# Reading an antibody interface on a tail assembly chaperone

A proline set in a strand, flanked by polar and charged side chains, marked the site that an antibody Fv faced on a tail assembly chaperone.

Target sequence: MAKFKIQQNPTFKVTVEIPRVGAEPDKVPFEFKYRDRKALAALFLSWQEAFKADEVRFKEMGAELTIVALTEANIEHQVSQVEALVVDWGYDVKLSQESIRALVETSAGAGDAIVKAYQGAFEAARLGN

Starting Fv: VH: QVQLQESGPGLVKPSETLSLTCTVSGFSISLYRWHWVRQAPGKGLEWLGVIKYDRTTTYNTPFTSRLTISVDTSKNQFSLKLSSVTAADTAVYYCAREINLSLDHWGQGTLVTVSS VL: EIVLTQSPDFQSVTPKEKVTITCRASQSVDIFLHWYQQKPDQSPKLLIKHATQLISGIPSRFSGSGSGTDFTLTINSLEAEDAATYYCQQDASPIYTFGQGTKLEIK

Modelled complex:
């Protein structure tokens, strides 16, 4: 007789397609932290607030704003996102802020791919079958 | 070099508790996930459970009422206790490390015989 | 529980032959499927992780393929030291499972 639990697993595993320049994406295993609906909403709000803060700072920089500054801000935002989502991964280097930064700096699409895969896992579960 | 070594009594009486320890050298035990796997003589591998760095555990379904996995960080060891053993629990018991979502290192194994 | 079924259970093989072992999962495990070699009286040794990734130090004659439910371990040119039992293992579920094993013997 199966027992039905409301409680979800605290983590889940998803394959993420990490872009490579001039080659097929790598299919890399990731383990993500489960969040319920309230926790997801709070997390996404914190990202919206970080984006708004960057917009204000960029307006204050005016003509001094450079592509380097924009790139560095984007990298740091993506590092923070990956750090919040990922519990473990299949790369041969241990998960850490330093290795996350190395990934995000090396593959421009990696951060977005990871976030998209995370969100997609919840969309599939919410839609059901 | 990471090394894992199982230790404990090789003979356990029926209805008693099987108790094993895995001693880890080369890395801090608190950084990884640690598994127990067993193999009855002439049979295949059977996963028993895991303990994670936050001390949470997951046990294979048949063992949820009898199995306890724990960690002693001061000794760099993790342990298995299996209560109420029978002859069916006779097996070689392996400890293993999980890193990067795979079981990359295994101990040499220790035979435990359950017999009167 | 995710059941892994290997084929064949046993195979007697000649050196230099190409050997193929299959593993079929009862439900999708995506790429969360690993292969181990166990020689007599030894502990299991990880050969391939995540379906296709050869472990450092493992000979290139070993390769893995597949995703989802159907997986294959291939030994392109069998050597005498490859006589062993081979297991697939999944960790897509919180409850890990192994296949029943495939024993290779040298003729």
């Amino acid at each position: 007789m199966a027992k039905f639990k409301i409680q979800q697993n605290p983590t889940f595993k998803v394959t993420v397609e990490i872009p490579r320049v001039g080659a097929e994406p790598d299919k890399v295993p990731f383990e993500f932290k489960y969040r319920d609906r309230k926790a997801l909403a709070a997390l996404f709000l914190s990202w919206q607030e970080a984006f708004k803060a960057d917009e204000v700072r960029f307006k204050e920089m005016g003509a001094e704003l450079t592509i380097v500054a924009l790139t560095e801000a984007n990298i740091e935002h993506q590092v923070s996102q990956v750090e919040a989502l990922v519990v473990d991964w299949g790369y041969d280097v241990k998960l850490s802020q330093e290795s996350i930064r190395a990934l995000v700096e090396t593959s421009a699409g990696a951060g977005d791919a990871i976030v998209k895969a995370y969100q997609g896992a919840f969309e599939a579960a919410r839609l059901g079958n | 070099q990471v090394q894992l070594q199982e230790s404990g009594p090789g003979l356990v009486k029926p209805s008693e508790t099987l108790s094993l320890t895995c001693t880890v050298s080369g890395f801090s035990i608190s950084l990884y996930r640690w598994h127990w796997v067993r193999q009855a003589p002439g049979k295949g591998l059977e996963w028993l459970g895991v303990i994670k760095y936050d001390r949470t555990t997951t046990y294979n379904t048949p063992f949820t009422s009898r199995l306890t996995i724990s960690v002693d960080t001061s000794k760099n060891q993790f342990s298995l206790k299996l209560s109420s053993v029978t002859a069916a629990d006779t097996a070689v018991y392996y400890c293993a490390r999980e890193i990067n979502l795979s079981l990359d290192h295994w101990g040499q194994g220790t035979l435990v015989t359950v017999s009167s | 529980e995710i059941v892994l079924t290997q084929s064949p259970d046993f195979q007697s093989v000649t050196p230099k032959e190409k050997v193929t072992i299959t593993c079929r999962a009862s439900q999708s495990v995506d790429i969360f499927l690993h292969w181990y070699q166990q020689k007599p009286d030894q502990s299991p040794k990880l050969l391939i992780k995540h379906a296709t990734q050869l472990i450092s130090g493992i000979p290139s004659r070993f390769s893995g393929s597949g995703s989802g439910t159907d997986f294959t371990l291939t030994i392109n040119s069998l050597e005498a030291e490859d006589a062993a039992t081979y297991y697939c293992q999944q960790d897509a579920s919180p409850i890990y499972t192994f296949g029943q094993g495939t024993k290779l013997e040298i003729k």

Every structure and binding outcome here was predicted by computer, not measured. Binder residues carry VH or VL, and all others belong to the target. Numbering runs sequentially along each chain. Each mutant was built on the parent, meaning the best design so far.

## 1. VL D30H

VL D30, in CDR-L1, hydrogen-bonded to T15. Judged against the parent, the histidine mutant's predicted hold was far looser. No reliable pose emerged, but a bulky ring may have been unable to supply that bond.

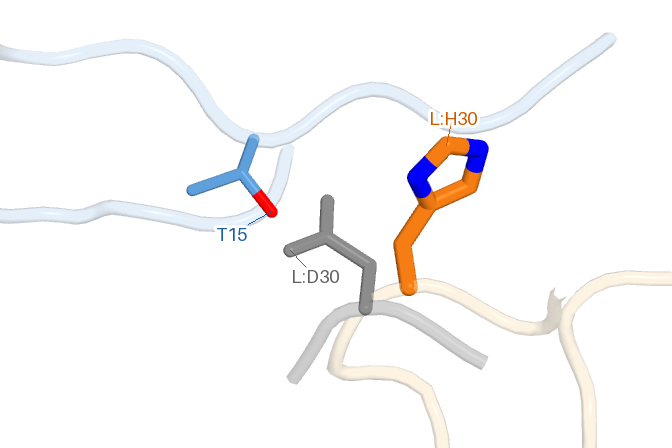
VL D30H near T15, with the old side chain gray, the new one orange and the target blue. Throughout, dashed lines are the polar contacts of just the one model drawn; the text follows the consensus of the predictions, so the two can differ.

## 2. VL F32V

VL F32, also in CDR-L1, lay against K13, V14 and P29. The computed verdict on valine was sharply reduced binding. The Fv could not be placed with confidence; a short, branched side chain probably could not cover the surface that the ring had.

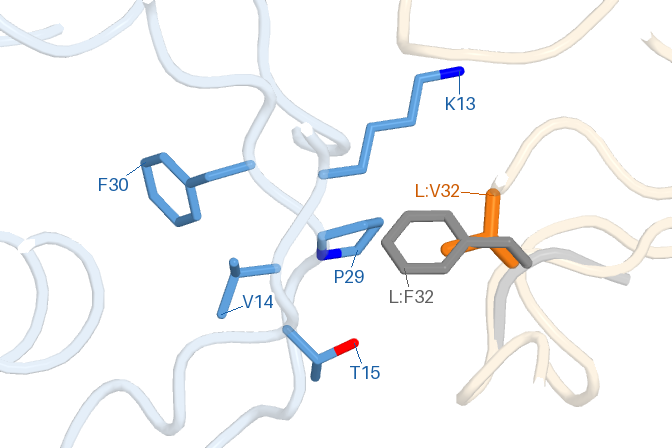
VL F32V with target K13, V14 and P29.

## 3. VL A92F

VL A92, in CDR-L3, had no lasting contact with the target. Phenylalanine pushed predicted binding upward, and this mutant became the parent. The ring only grazed K13, perhaps covering a little of the lysine's hydrocarbon stem beyond alanine's reach.

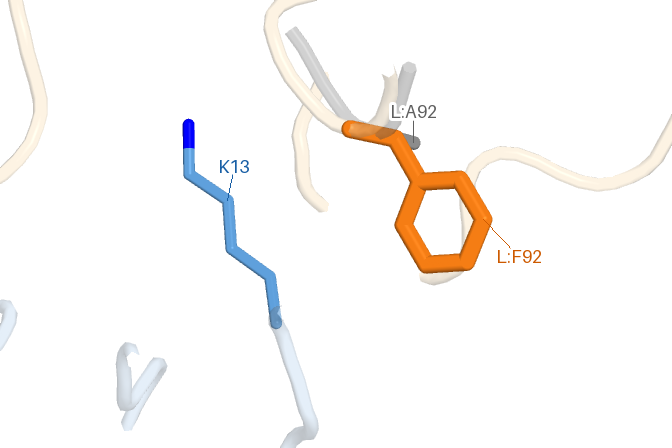
VL A92F beside target K13.

## 4. VH L31W/L101Y

VH L31, in CDR-H1, hydrogen-bonded through its backbone to K94, while VH L101, in CDR-H3, nestled among P29, F30, D88 and W89. Set against the parent, the double mutant's modelled binding was far inferior. It had no dependable pose. Either larger ring might have crowded the interface, and this mutant alone could not say which.

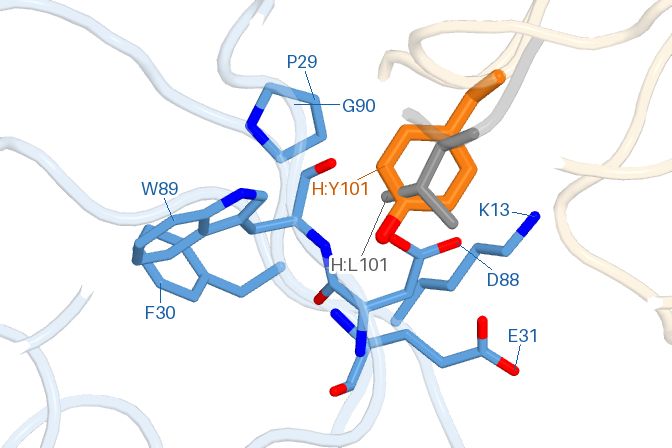
The VH L101Y swap with target P29, F30, D88 and W89.

## 5. VH S102R

VH S102, in CDR-H3, made no consistent target contact. With arginine there, binding was expected to be stronger than the parent's, and the swap was carried forward. Arginine formed a salt bridge with D92 and a hydrogen bond to the Y91 backbone. Its reach and charge apparently outweighed the loss of VH N100's packing against D92.

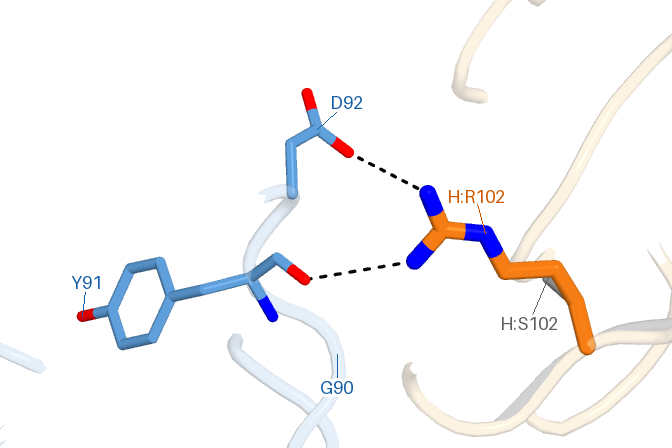
VH S102R with target G90, Y91 and D92.

## 6. VH L103I

VH L103, next along the loop, did not steadily touch the target. The isoleucine mutant's predicted hold was neither firmer nor looser, so the parent stayed. Isoleucine made no steady contact either. VH R102 lost its bond to the Y91 backbone, suggesting that this bond was dispensable.

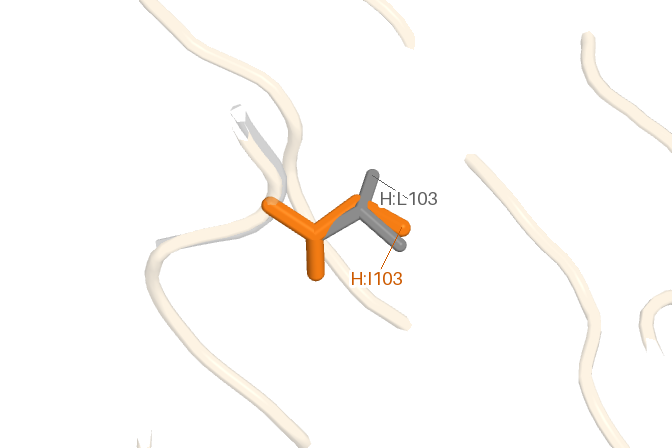
VH L103I, with no target residue near enough to draw.

## 7. VH L101Y

Here tyrosine alone replaced the leucine that sat among P29, F30, D88 and W89. The predicted verdict was greatly reduced binding, with no trustworthy pose. The niche was probably too tight for a phenol ring. This swap could therefore account for mutant 4's result, leaving the effect of VH L31W unknown.

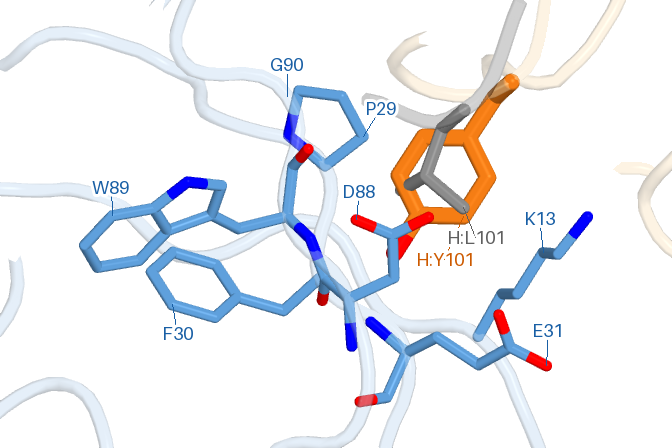
VH L101Y with target P29, F30, D88 and W89.

## 8. VL I31L

In the parent, VL I31 of CDR-L1 rested on P29. Leucine moved computed binding essentially nowhere and was not kept. It brushed T15 and K27 instead, apparently trading one modest contact for others of similar worth.

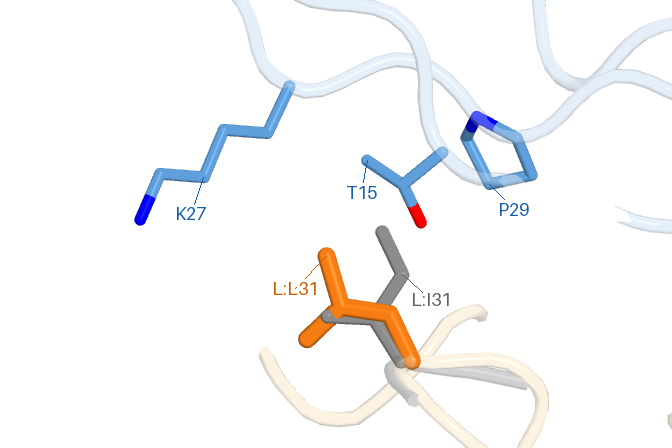
VL I31L with target T15, K27 and P29.

## 9. VH L31V/VL F32H

VH L31 offered its backbone to K94, and VL F32 covered K13, V14 and P29. Set against the parent, this mutant's predicted binding was inferior. Valine only skimmed K94, and histidine kept K13 and P29 but lost V14, although VL I31 picked up T15. The lost hydrogen bond, the smaller and more polar ring, or both could have been responsible.

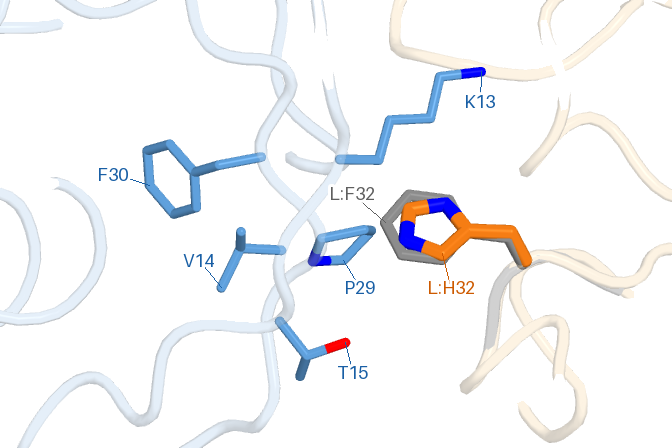
The VL F32H swap with target K13, V14 and P29.

## 10. VH L101R

This swap put a positive charge where leucine met P29, F30, D88 and W89. Binding was expected to be far weaker than the parent's, and no convincing pose was found. Although D88 offered an opposite charge, the niche seemed to need compact, nonpolar packing.

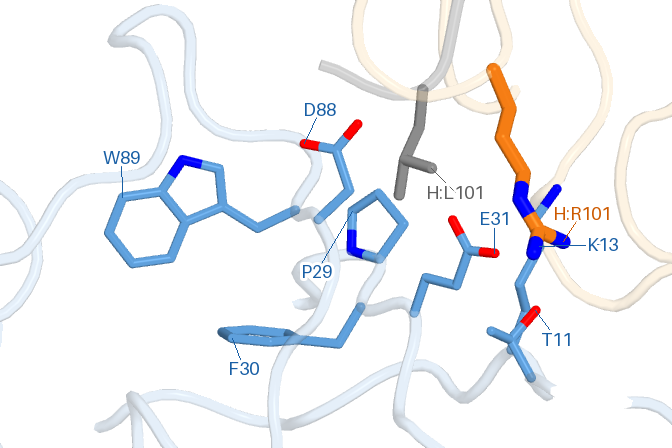
VH L101R laid onto the earlier design's pose, with target P29, F30, D88 and W89.

## 11. VH L31N

VH L31 reached K94 through a main-chain hydrogen bond. Judged against the parent, the asparagine mutant's modelled hold was about the same, and leucine stayed. Asparagine packed against K94 in place of that bond, suggesting some freedom in how this lysine was met.

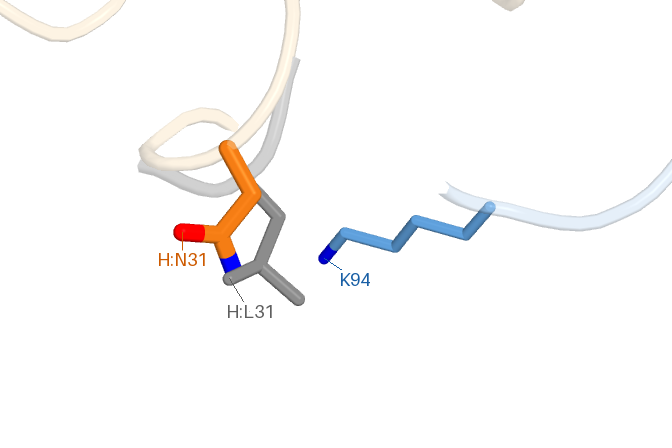
VH L31N beside target K94.

## 12. VL D91N

VL D91, in CDR-L3, hydrogen-bonded through its backbone to K13; their salt bridge in the starting design was already absent. The computed verdict on asparagine was unchanged binding, and the swap was dropped. The backbone bond survived, which probably explained why the charge was expendable. A close approach of like charges between VH E98 and target D88 also disappeared, without evident benefit.

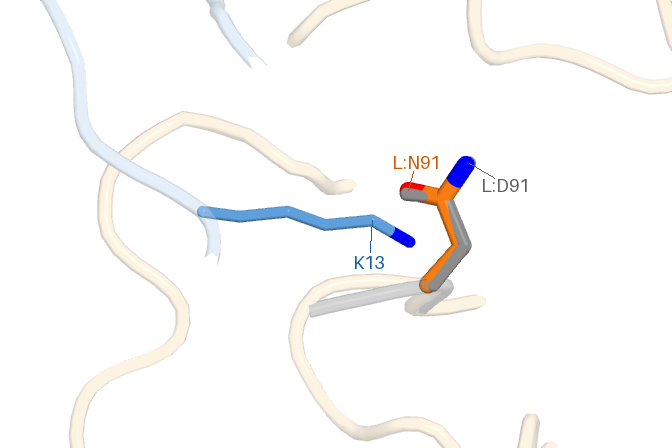
VL D91N beside target K13.

## 13. VL F32Y

Tyrosine added a hydroxyl to the ring lying over K13, V14 and P29. Basically, this pushed predicted binding neither up nor down, so phenylalanine remained. Tyrosine packed against K13 and P29 and hydrogen-bonded to the backbones of V14 and F30. Those bonds may only have repaid the cost of stripping water from the hydroxyl.

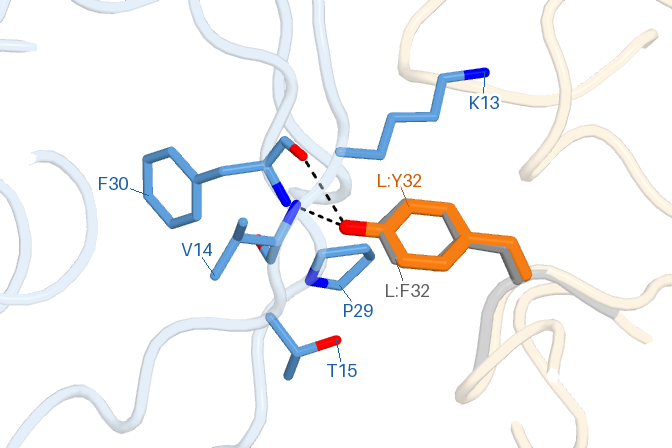
VL F32Y with target K13, V14, P29 and F30.

## 14. VH R33K

VH R33, in CDR-H1, formed a salt bridge with E31. The lysine mutant's modelled binding was indistinguishable from that of the parent, which was retained. Lysine preserved the bridge, so either cation seemed adequate. New hydrogen bonds from the backbones of VH N100 and VH L101 to D88, and from VL Y96 to K13, brought no net gain.

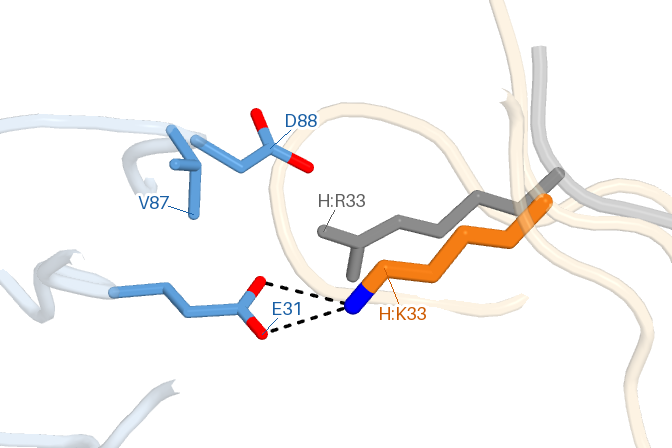
VH R33K with target E31, V87 and D88.

## 15. VL D30E/I31V

VL D30 hydrogen-bonded to T15, and VL I31 leaned on P29. For this pair, expected binding was on par with the parent's, and neither swap was kept. Glutamate packed against T15 and bonded to both its side chain and backbone, while valine touched T15 and P29. Both swaps conserved the original chemistry, though opposing effects could have cancelled.

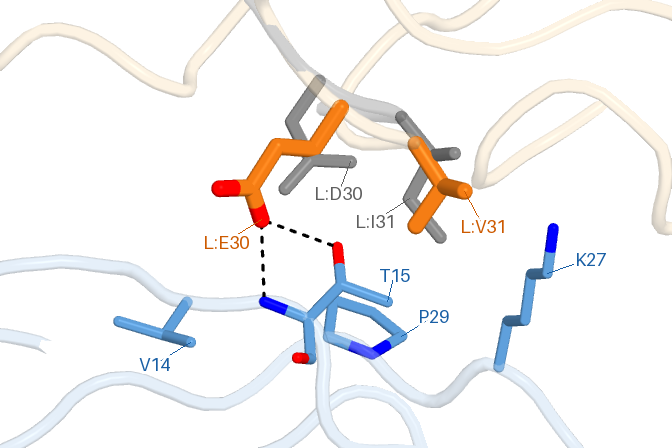
VL D30E/I31V with target T15 and P29.

## 16. VH L101D

Aspartate, similar in shape but charged, replaced the leucine that touched P29, F30, D88 and W89. Judged against the parent, the predicted hold was much looser, and the pose was uncertain. Burying a carboxylate beside D88 probably added repulsion to the loss of hydrophobic packing.

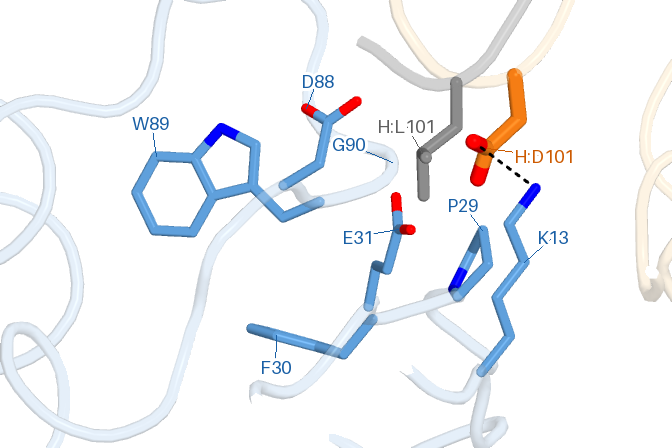
VH L101D with target P29, F30, D88 and W89.

## 17. VH Y53E/VL D30Q

VH Y53, in CDR-H2, had no persistent target contact, while VL D30 bonded to T15. The predicted verdict was improved binding, and the pair was adopted. Glutamine hydrogen-bonded to the side chain and backbone of T15, and VL I31 regained its packing there. VH E53 made no steady contact. Neither swap could be credited alone, especially as similar T15 bonds had accompanied no gain in mutant 15.

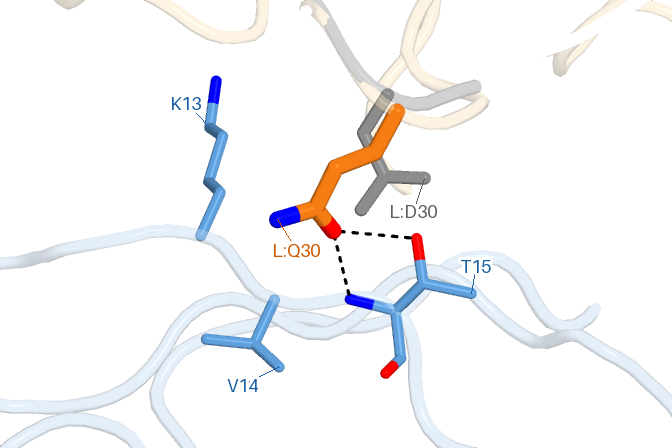
The VL D30Q swap with target K13, V14 and T15.

## What the target wanted

The best design was mutant 17, carrying VH Y53E/S102R and VL D30Q/A92F. Its modelled interface was confident, and its predicted binding was far better than the starting design's.

Final Fv: VH: QVQLQESGPGLVKPSETLSLTCTVSGFSISLYRWHWVRQAPGKGLEWLGVIKEDRTTTYNTPFTSRLTISVDTSKNQFSLKLSSVTAADTAVYYCAREINLRLDHWGQGTLVTVSS VL: EIVLTQSPDFQSVTPKEKVTITCRASQSVQIFLHWYQQKPDQSPKLLIKHATQLISGIPSRFSGSGSGTDFTLTINSLEAEDAATYYCQQDFSPIYTFGQGTKLEIK

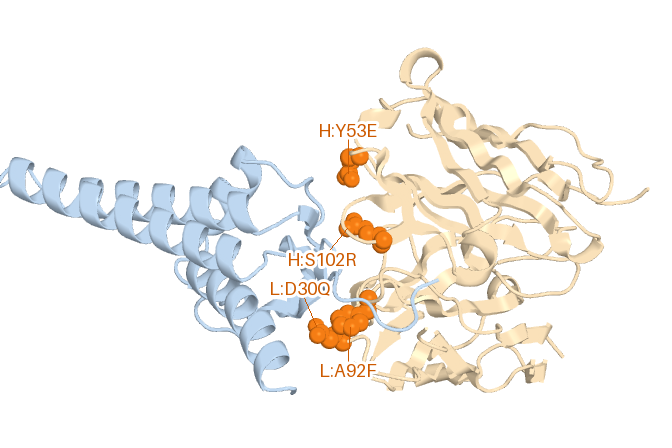
The final complex, with the target pale blue, the binder pale orange and side chains changed from the start as orange spheres.

The predictions favored a nonpolar core around P29: leucine at VH 101, against F30, D88 and W89, and phenylalanine or tyrosine at VL 32, beside K13 and V14. Around that core, they favored phenylalanine at VL 92 against K13 and arginine at VH 102, which joined framework residue VL K49 in pairing with D92. T15 was best met by an acid or amide at VL 30, with glutamine tested only alongside VH Y53E.

There was latitude elsewhere: arginine or lysine at VH 33 facing E31, an aliphatic residue at VL 31, and asparagine at VH 31 or VL 91. The predictions argued against charge or a bulky ring at VH 101, valine and possibly histidine at VL 32, and histidine at VL 30. Extra hydrogen bonds alone were no reliable sign of stronger predicted binding.